The starting design is a 63-residue minibinder that lays its second strand along a strand of the target, a MaoC-like domain-containing protein, with its first helix resting alongside. All structures and binding effects described here are computed, and none comes from an experiment.

Target sequence: MAASAEFKEQVRRAFAAIQPGQRYVFRRTFTEGDMALFCGLTGDYNPYHLDETFARASWYGRRILPGLLTGSMITHIGGLLGFVATEMHFRYLKAVYPGETVTCTVTFAEKDEEQRLLSAQASFVNQDGVEVLQAWFKGFPTFIRLQAEPSP

Starting binder: MRDPDDELEMIARLMERAEEELKKDGEIDEDELRRMLREEFGVDVDVRIYVVDGTIFLVLSDR

This is the structural model for those sequences.
């Protein structure tokens, strides 16, 4: 089934609306519950995330967040744009512990008008101003869902 | 954009102020945030602020 003309126009508008240099920012605090849910959902039972005795003996001294859980912050922004990612690259710089707050900044850099693809980079900074993760990705938006919510 | 460290400090300050305004007033004054950016950081940056399911998202564009 081919996409509707209305949907195709929506995609064109979304691509046009995002400009190089625009930065999308949000932050969140990661909890023990978030970590447990992520590990349960993914099947990632790595003892660095789940085994307190193992983690306490390790370089980290405590259980650490799975790197992909931290990195998943870019998919939150992606969800607001209907973003279809074609590739993602992550560089892990520093462990994130439960209770830490991470600010994710996505900066759109290159816009390939011919292929209709966007390139972006993401910076992840903890509450102490330390960068914990870097990401780069490519893809395209299909809508922009960034409307102010109506007041009750 | 300027020095990356300045960008990070600006974003942290902006997010803190937006969160404070939302909690205190129930709304965020974008013009006041733009004035803060000009006065404290010397930048003229377009700021759009969205609250989606209780989460604050900032969209920043250089002039």
């Amino acid at each position: 089934m081919a996409a509707s003309a209305e949907f195709k126009e929506q995609v064109r508008r979304a691509f046009a609306a995002i400009q190089p240099g625009q930065r999308y920012v949000f932050r969140r605090t990661f909890t023990e519950g978030d970590m447990a849910l992520f590990c349960g959902l993914t099947g990632d039972y790595n003892p660095y995330h789940l085994d307190e005795t193992f983690a306490r003996a390790s370089w980290y001294g405590r259980r650490i967040l799975p790197g992909l859980l931290t990195g998943s912050m870019i998919t939150h922004i992606g969800g607001l744009l209907g973003f279809v990612a074609t590739e993602m690259h992550f560089r892990y710089l520093k462990a994130v512990y439960p209770g830490e707050t991470v600010t994710c900044t996505v900066t759109f850099a290159e816009k390939d008008e011919e292929q209709r693809l966007l390139s972006a980079q993401a910076s992840f900074v903890n509450q102490d101003g330390v960068e914990v993760l870097q990401a780069w990705f490519k893809g395209f938006p299909t809508f922009i869902r960034l409307q102010a919510e109506p007041s009750p | 954009m300027r020095d990356p460290d300045d960008e990070l400090e600006m974003i942290a300050r902006l997010m803190e102020r937006a969160e404070e305004e939302l909690k205190k007033d129930g709304e965020i004054d974008e013009d006041e945030l733009r004035r803060m950016l000009r006065e404290e950081f010397g930048v003229d940056v377009d700021v759009r602020i969205y609250v989606v399911d209780g989460t604050i998202f900032l969209v920043l564009s250089d002039r």

The binder's L58 and L60 form backbone hydrogen bonds with target V25 and R23, and its F57 sits against target F26, H76, I77 and L80. Binder E7 and D62 make salt bridges to target R23, and E19 makes one to target R27. Each new design is compared with its parent, the best design so far, and mutations always refer to the binder.

What happens with Y50L+V52L+F57K? In the parent, Y50 touches target L146, V52 touches target L80, and F57 covers the patch around target F26. Predicted affinity is far lower, and no reliable binding position emerges. Putting a charged lysine on a largely nonpolar patch is a plausible cause, though the other two mutations may contribute.

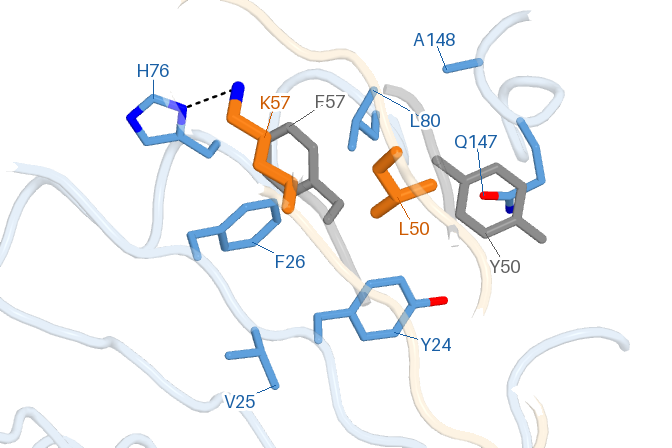
F57K and Y50L near target F26, H76, L80 and Q147, with old side chains in gray, new ones in orange and target residues in blue. Throughout, dashed lines are the polar contacts of just the one model drawn; the description keeps to bonds found in a majority of the models.

How does D53M+V59I+L60P fare? D53 hydrogen-bonds to target E149 through backbone, despite their like charges, V59 contacts target Y24, and L60 pairs with target R23. The design is predicted to bind far worse, and its placement is uncertain. Proline has no backbone NH to donate, so L60P may break the strand pairing.

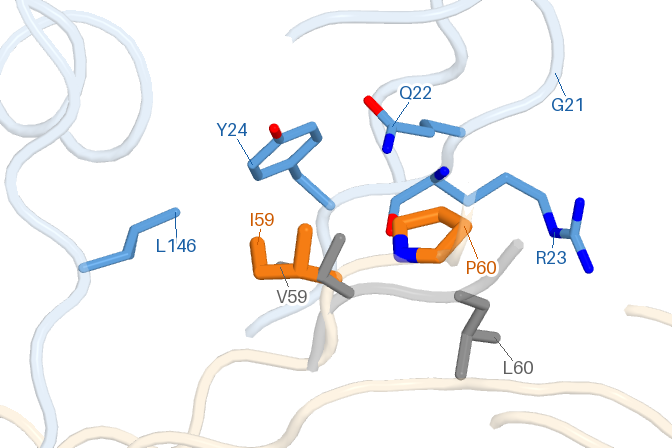
L60P and V59I, overlaid on the parent's pose, beside target Q22, R23 and Y24.

What about M15R+V45L+F57E? M15 lies across target V25, F26 and R27, V45 grazes target R23, and F57 occupies the nonpolar patch. The predicted effect is strongly negative, with no dependable docking arrangement. Two hydrophobic contact residues become charged at once, and either could be costly to bury.

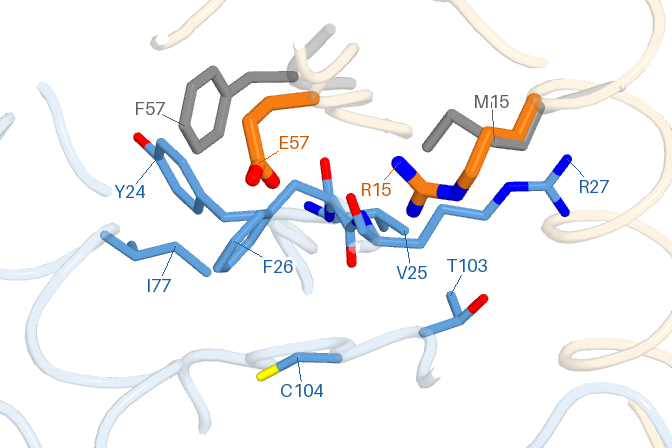
F57E and M15R, superimposed on the parent's pose, near target V25, F26, R27 and I77.

What does A12Q+F57Y+L58A do? A12 only brushes target R27, F57 rests on its patch, and L58 meets target V25 with both backbone and side chain. The modelled interface improves, making this the new parent. Q12 hydrogen-bonds to target R27, T103 and the backbone of N126. Y57 still covers target F26, I77 and L80, while A58 retains the backbone bond. The glutamine's added reach may explain the gain, but no design separates the three mutations.

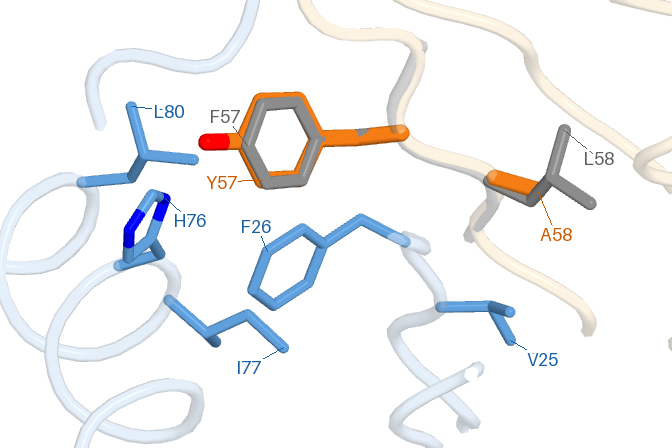
F57Y and L58A with target V25, F26, H76, I77 and L80.

Where does E19D+Y57D lead? E19 forms a salt bridge with target R27, and Y57 lies against target F26, I77 and L80. Predicted affinity is lower. The shorter D19 scarcely reaches the arginine, and D57 hydrogen-bonds to target H76 but gives up the ring's three nonpolar contacts. One polar bond seems a poor substitute for these losses.

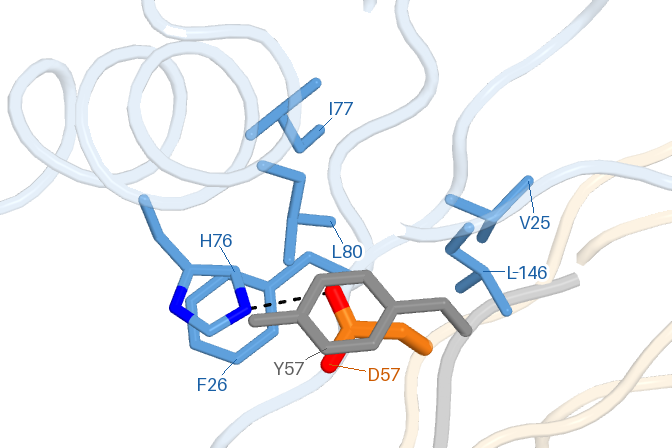
Y57D among target F26, H76, I77 and L80.

How does the binder respond to E16D+Y50Q? E16 makes only marginal contact with target R27, and Y50 leans on target L146 and Q147. This design is predicted to bind better, and both mutations carry forward. D16 forms a salt bridge with target R27, while Q50 preserves the tyrosine's contacts and adds a hydrogen bond to the backbone of target Q147. Either new polar interaction could account for the improvement.

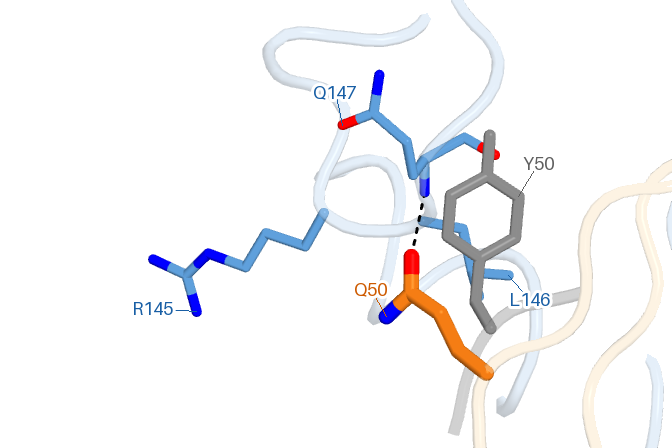
Y50Q beside target R145, L146 and Q147.

What follows from E7M+M10L+D16P? E7 and D16 form salt bridges with target R23 and R27 respectively, and M10 skims target R23. The modelled interface deteriorates sharply. M7 still touches its arginine but offers no charge, L10 has no lasting contact, and P16 hardly meets target R27. Losing both salt bridges probably hurts, and proline may also distort the first helix.

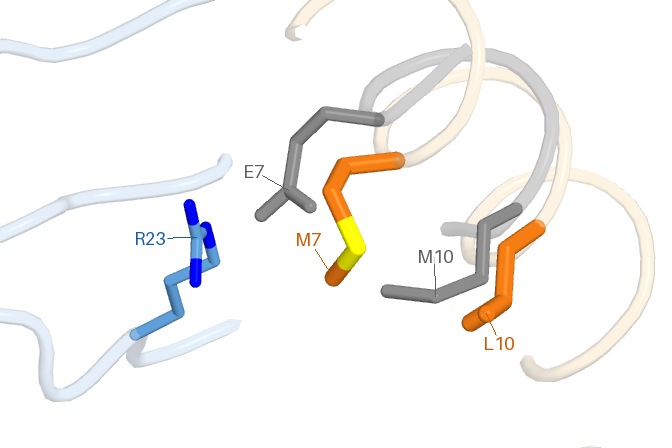
E7M and M10L next to target R23.

What is the effect of M15W+V59F? M15 nestles against target V25, F26 and R27, and V59 against target Y24. Predicted affinity is much lower, and the binder finds no well-defined position. Both replacements are hydrophobic but bulky, which suggests that at least one site lacks room for a large ring.

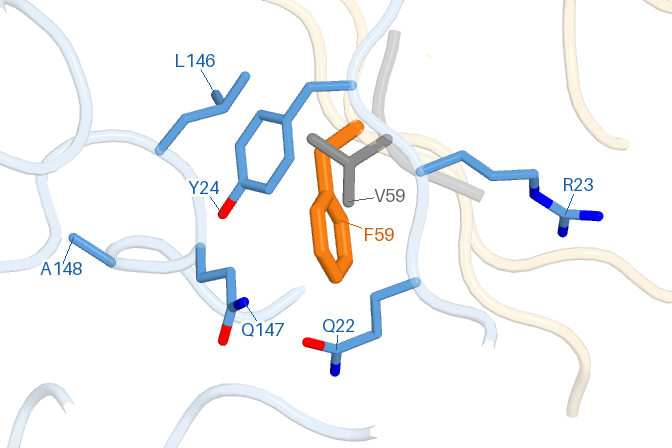
V59F near target Y24, L146, Q147 and A148.

How does V59I+L60I compare? V59 contacts target Y24, and L60 both pairs with and rests against target R23. Predicted affinity is essentially unchanged, so the parent stays. I59 adds a contact with target L146 and I60 keeps the pairing, though Y57 loses a hydrogen bond to target H76. The strand appears to tolerate these modest swaps, which strengthens the suspicion against proline in D53M+V59I+L60P.

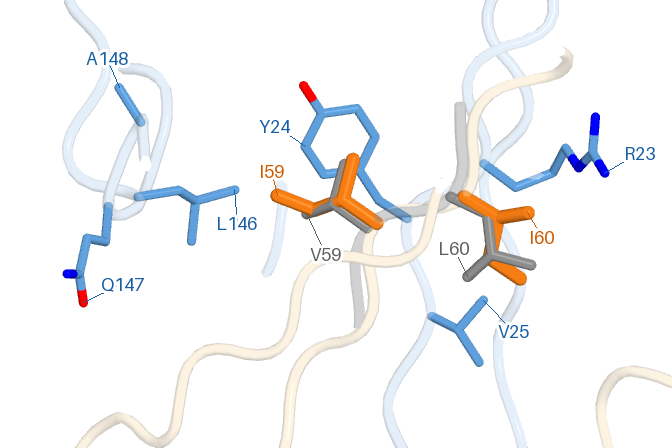
V59I and L60I with target R23, Y24 and L146.

What comes of L8I+D31E+R48A? L8 touches target V125, D31 has no persistent target partner, and R48 lightly brushes target Q147 and E149. The predicted effect is positive, and this design becomes the parent. I8 maintains the contact with target V125, E31 stays off the interface, and A48 settles against target A148. A small side chain at 48 may let the target's tail lie closer, although the contacts give no firm explanation.

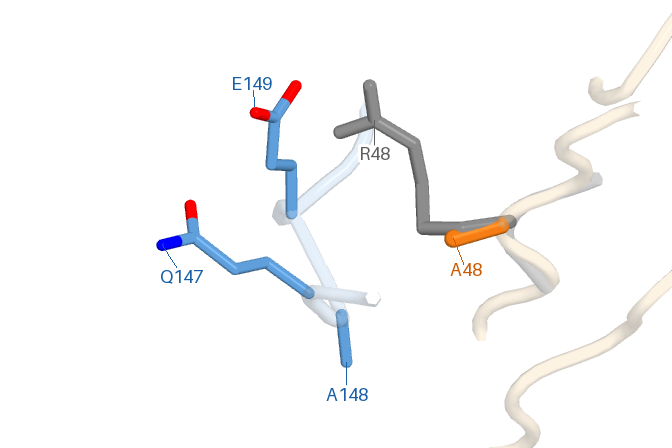
R48A beside target Q147, A148 and E149.

What happens with E7D+Y57H+V59I? E7 is salt-bridged to target R23, Y57 spans target F26, I77, L80 and L146, and V59 meets target Y24 and A148. The design is predicted to bind worse. D7 loses the bridge to target R23, as does the unmutated D62. H57 hydrogen-bonds to target H76 but no longer reaches I77, while I59 gains contacts with target L146 and Q147. Since V59I was tolerated earlier, the shorter acid and smaller ring are the likelier causes.

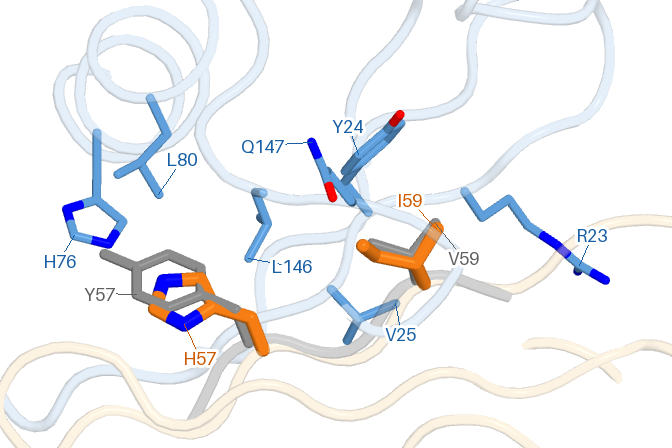
Y57H and V59I near target Y24, H76, L80 and L146.

What does P4H+V52I bring? Neither P4, early in the first helix, nor V52, on the first strand, holds a regular contact with the target in this parent. The modelled interface improves, and both mutations are kept. H4 lies against target E131 and hydrogen-bonds to it, whereas I52 just grazes target L146. The histidine's new attachment is the more apparent explanation, even though Q12 loses its bond to target R27.

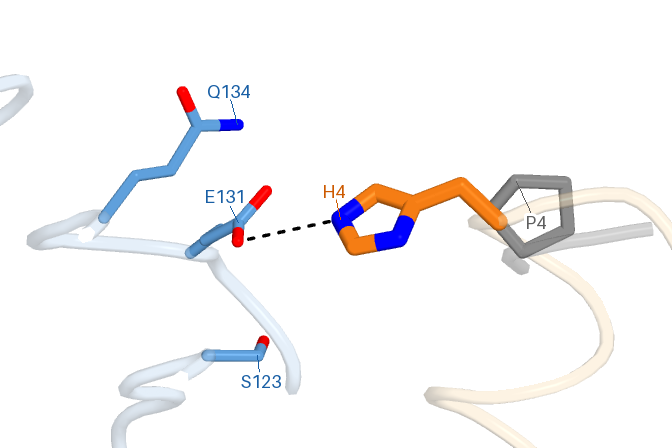
P4H with target S123, E131 and Q134.

How does E19K+Q50E+A58L turn out? E19 pairs with the charge of target R27, Q50 hydrogen-bonds to the backbone of target Q147, and A58 bonds to that of target V25. Predicted affinity is far lower. K19 loses its partner, E50 trades the backbone bond for a salt bridge with target R145, and L58 keeps the strand pairing. Binder E30 also lets go of target P150 and S151. Reversing the charge near target R27 and losing the glutamine's bond may both matter.

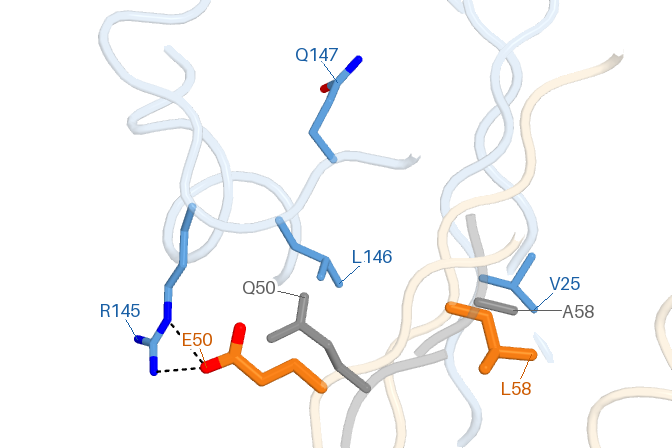
Q50E and A58L near target V25, R145, L146 and Q147.

What about D25N+E30D+L60I? Binder D25 has no stable target contact, E30 touches target P150 and bonds to the backbone of S151, and L60 pairs with target R23. The predicted effect is about neutral, and the parent is retained. N25 and D30 make no sustained contacts, I60 preserves the pairing, and Q12 regains its bond to target R27. The hold of E30 on the tail therefore seems dispensable or easily offset.

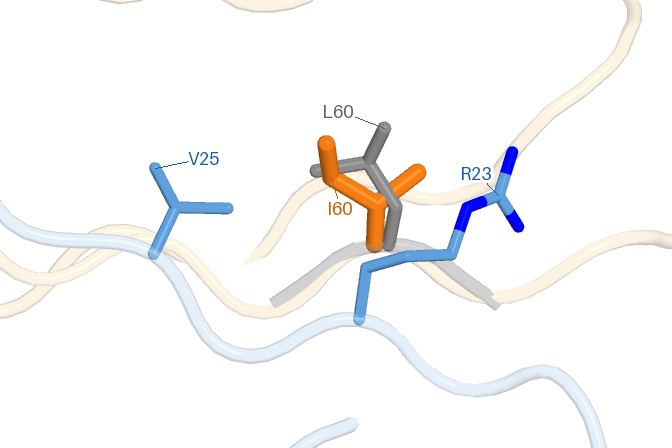
L60I beside target R23 and V25.

Where does E7Q+V59Q+D62W take the binder? E7 and D62 both form salt bridges with target R23, and V59 sits against target Y24 and A148. The modelled interface deteriorates severely. Q7 hydrogen-bonds to the arginine and W62 rests on it, but neither balances its charge. Q59 keeps only the contact with target Y24. Removing both acids is a likely cause, perhaps compounded by a polar side chain at 59.

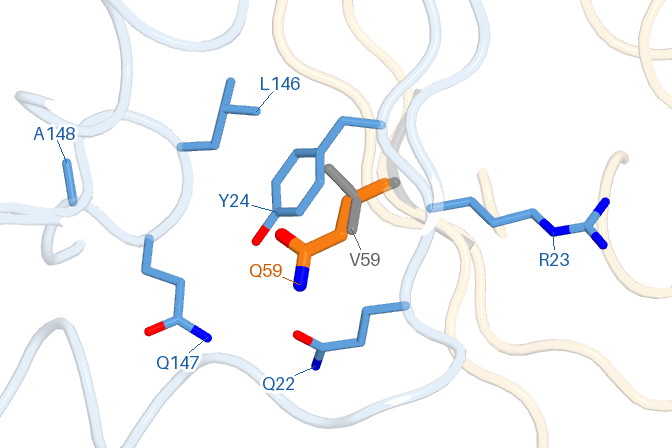
Q59 of the V59Q mutation, shown with the old valine near target Y24, L146 and A148.

What results from D46M+Y57K? D46 touches target P150, while Y57 contacts target F26, H76, I77, L80 and L146 and hydrogen-bonds to H76. This design is predicted to bind worse. M46 spreads over target E149, P150 and S151, but K57 retains only target F26 and L80. The lysine probably cannot cover the patch as a broad ring does.

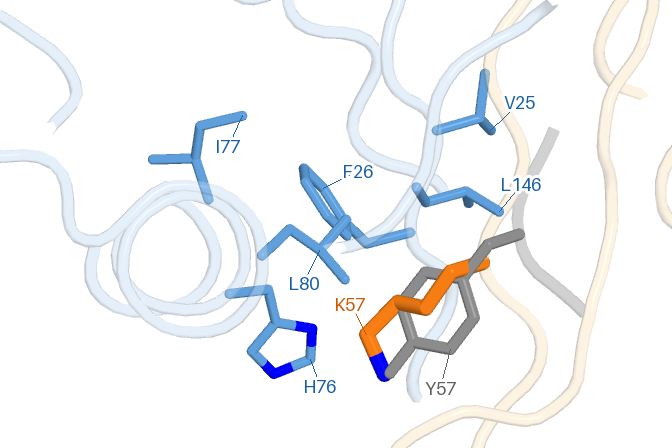
Y57K among target F26, H76, I77, L80 and L146.

The best design overall is the one that added P4H+V52I, and it carries P4H+L8I+A12Q+E16D+D31E+R48A+Y50Q+V52I+F57Y+L58A relative to the start. It is predicted to bind far better than the starting design, and its interface is modelled with confidence.

Final binder: MRDHDDEIEMIQRLMDRAEEELKKDGEIDEEELRRMLREEFGVDVDVAIQVIDGTIYAVLSDR

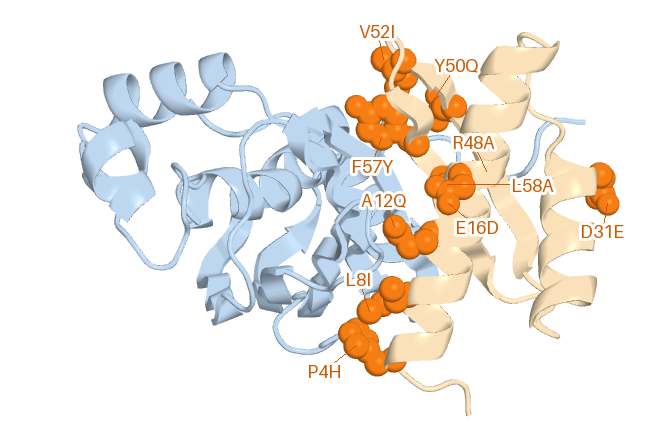
The whole final complex, with the target in pale blue, the binder in pale orange and side chains that differ from the start as orange spheres.

For this target, the predictions favor an intact binder strand, paired through positions 58 and 60 with target V25 and R23. Alanine suffices at 58, valine or isoleucine suits 59, and leucine or isoleucine suits 60. Position 57 does best with tyrosine or phenylalanine over target F26, H76, I77 and L80, and methionine at 15 fits against target V25 to R27. Acids should face the two target arginines: E7 and D62 at R23, and D16 and E19 at R27, with the longer glutamate preferred at 7 and 19.

Around this core, the favored designs have hydrogen-bonding side chains at 4, 12 and 50, reaching target E131, T103 and N126, and Q147 respectively, along with a small residue at 48. The predictions argue against charge at 57, proline in the paired strand or mid-helix, large rings at 15 and 59 together, and loss of the acids facing the arginines. Because every design changes several residues at once, each single-position preference remains an inference.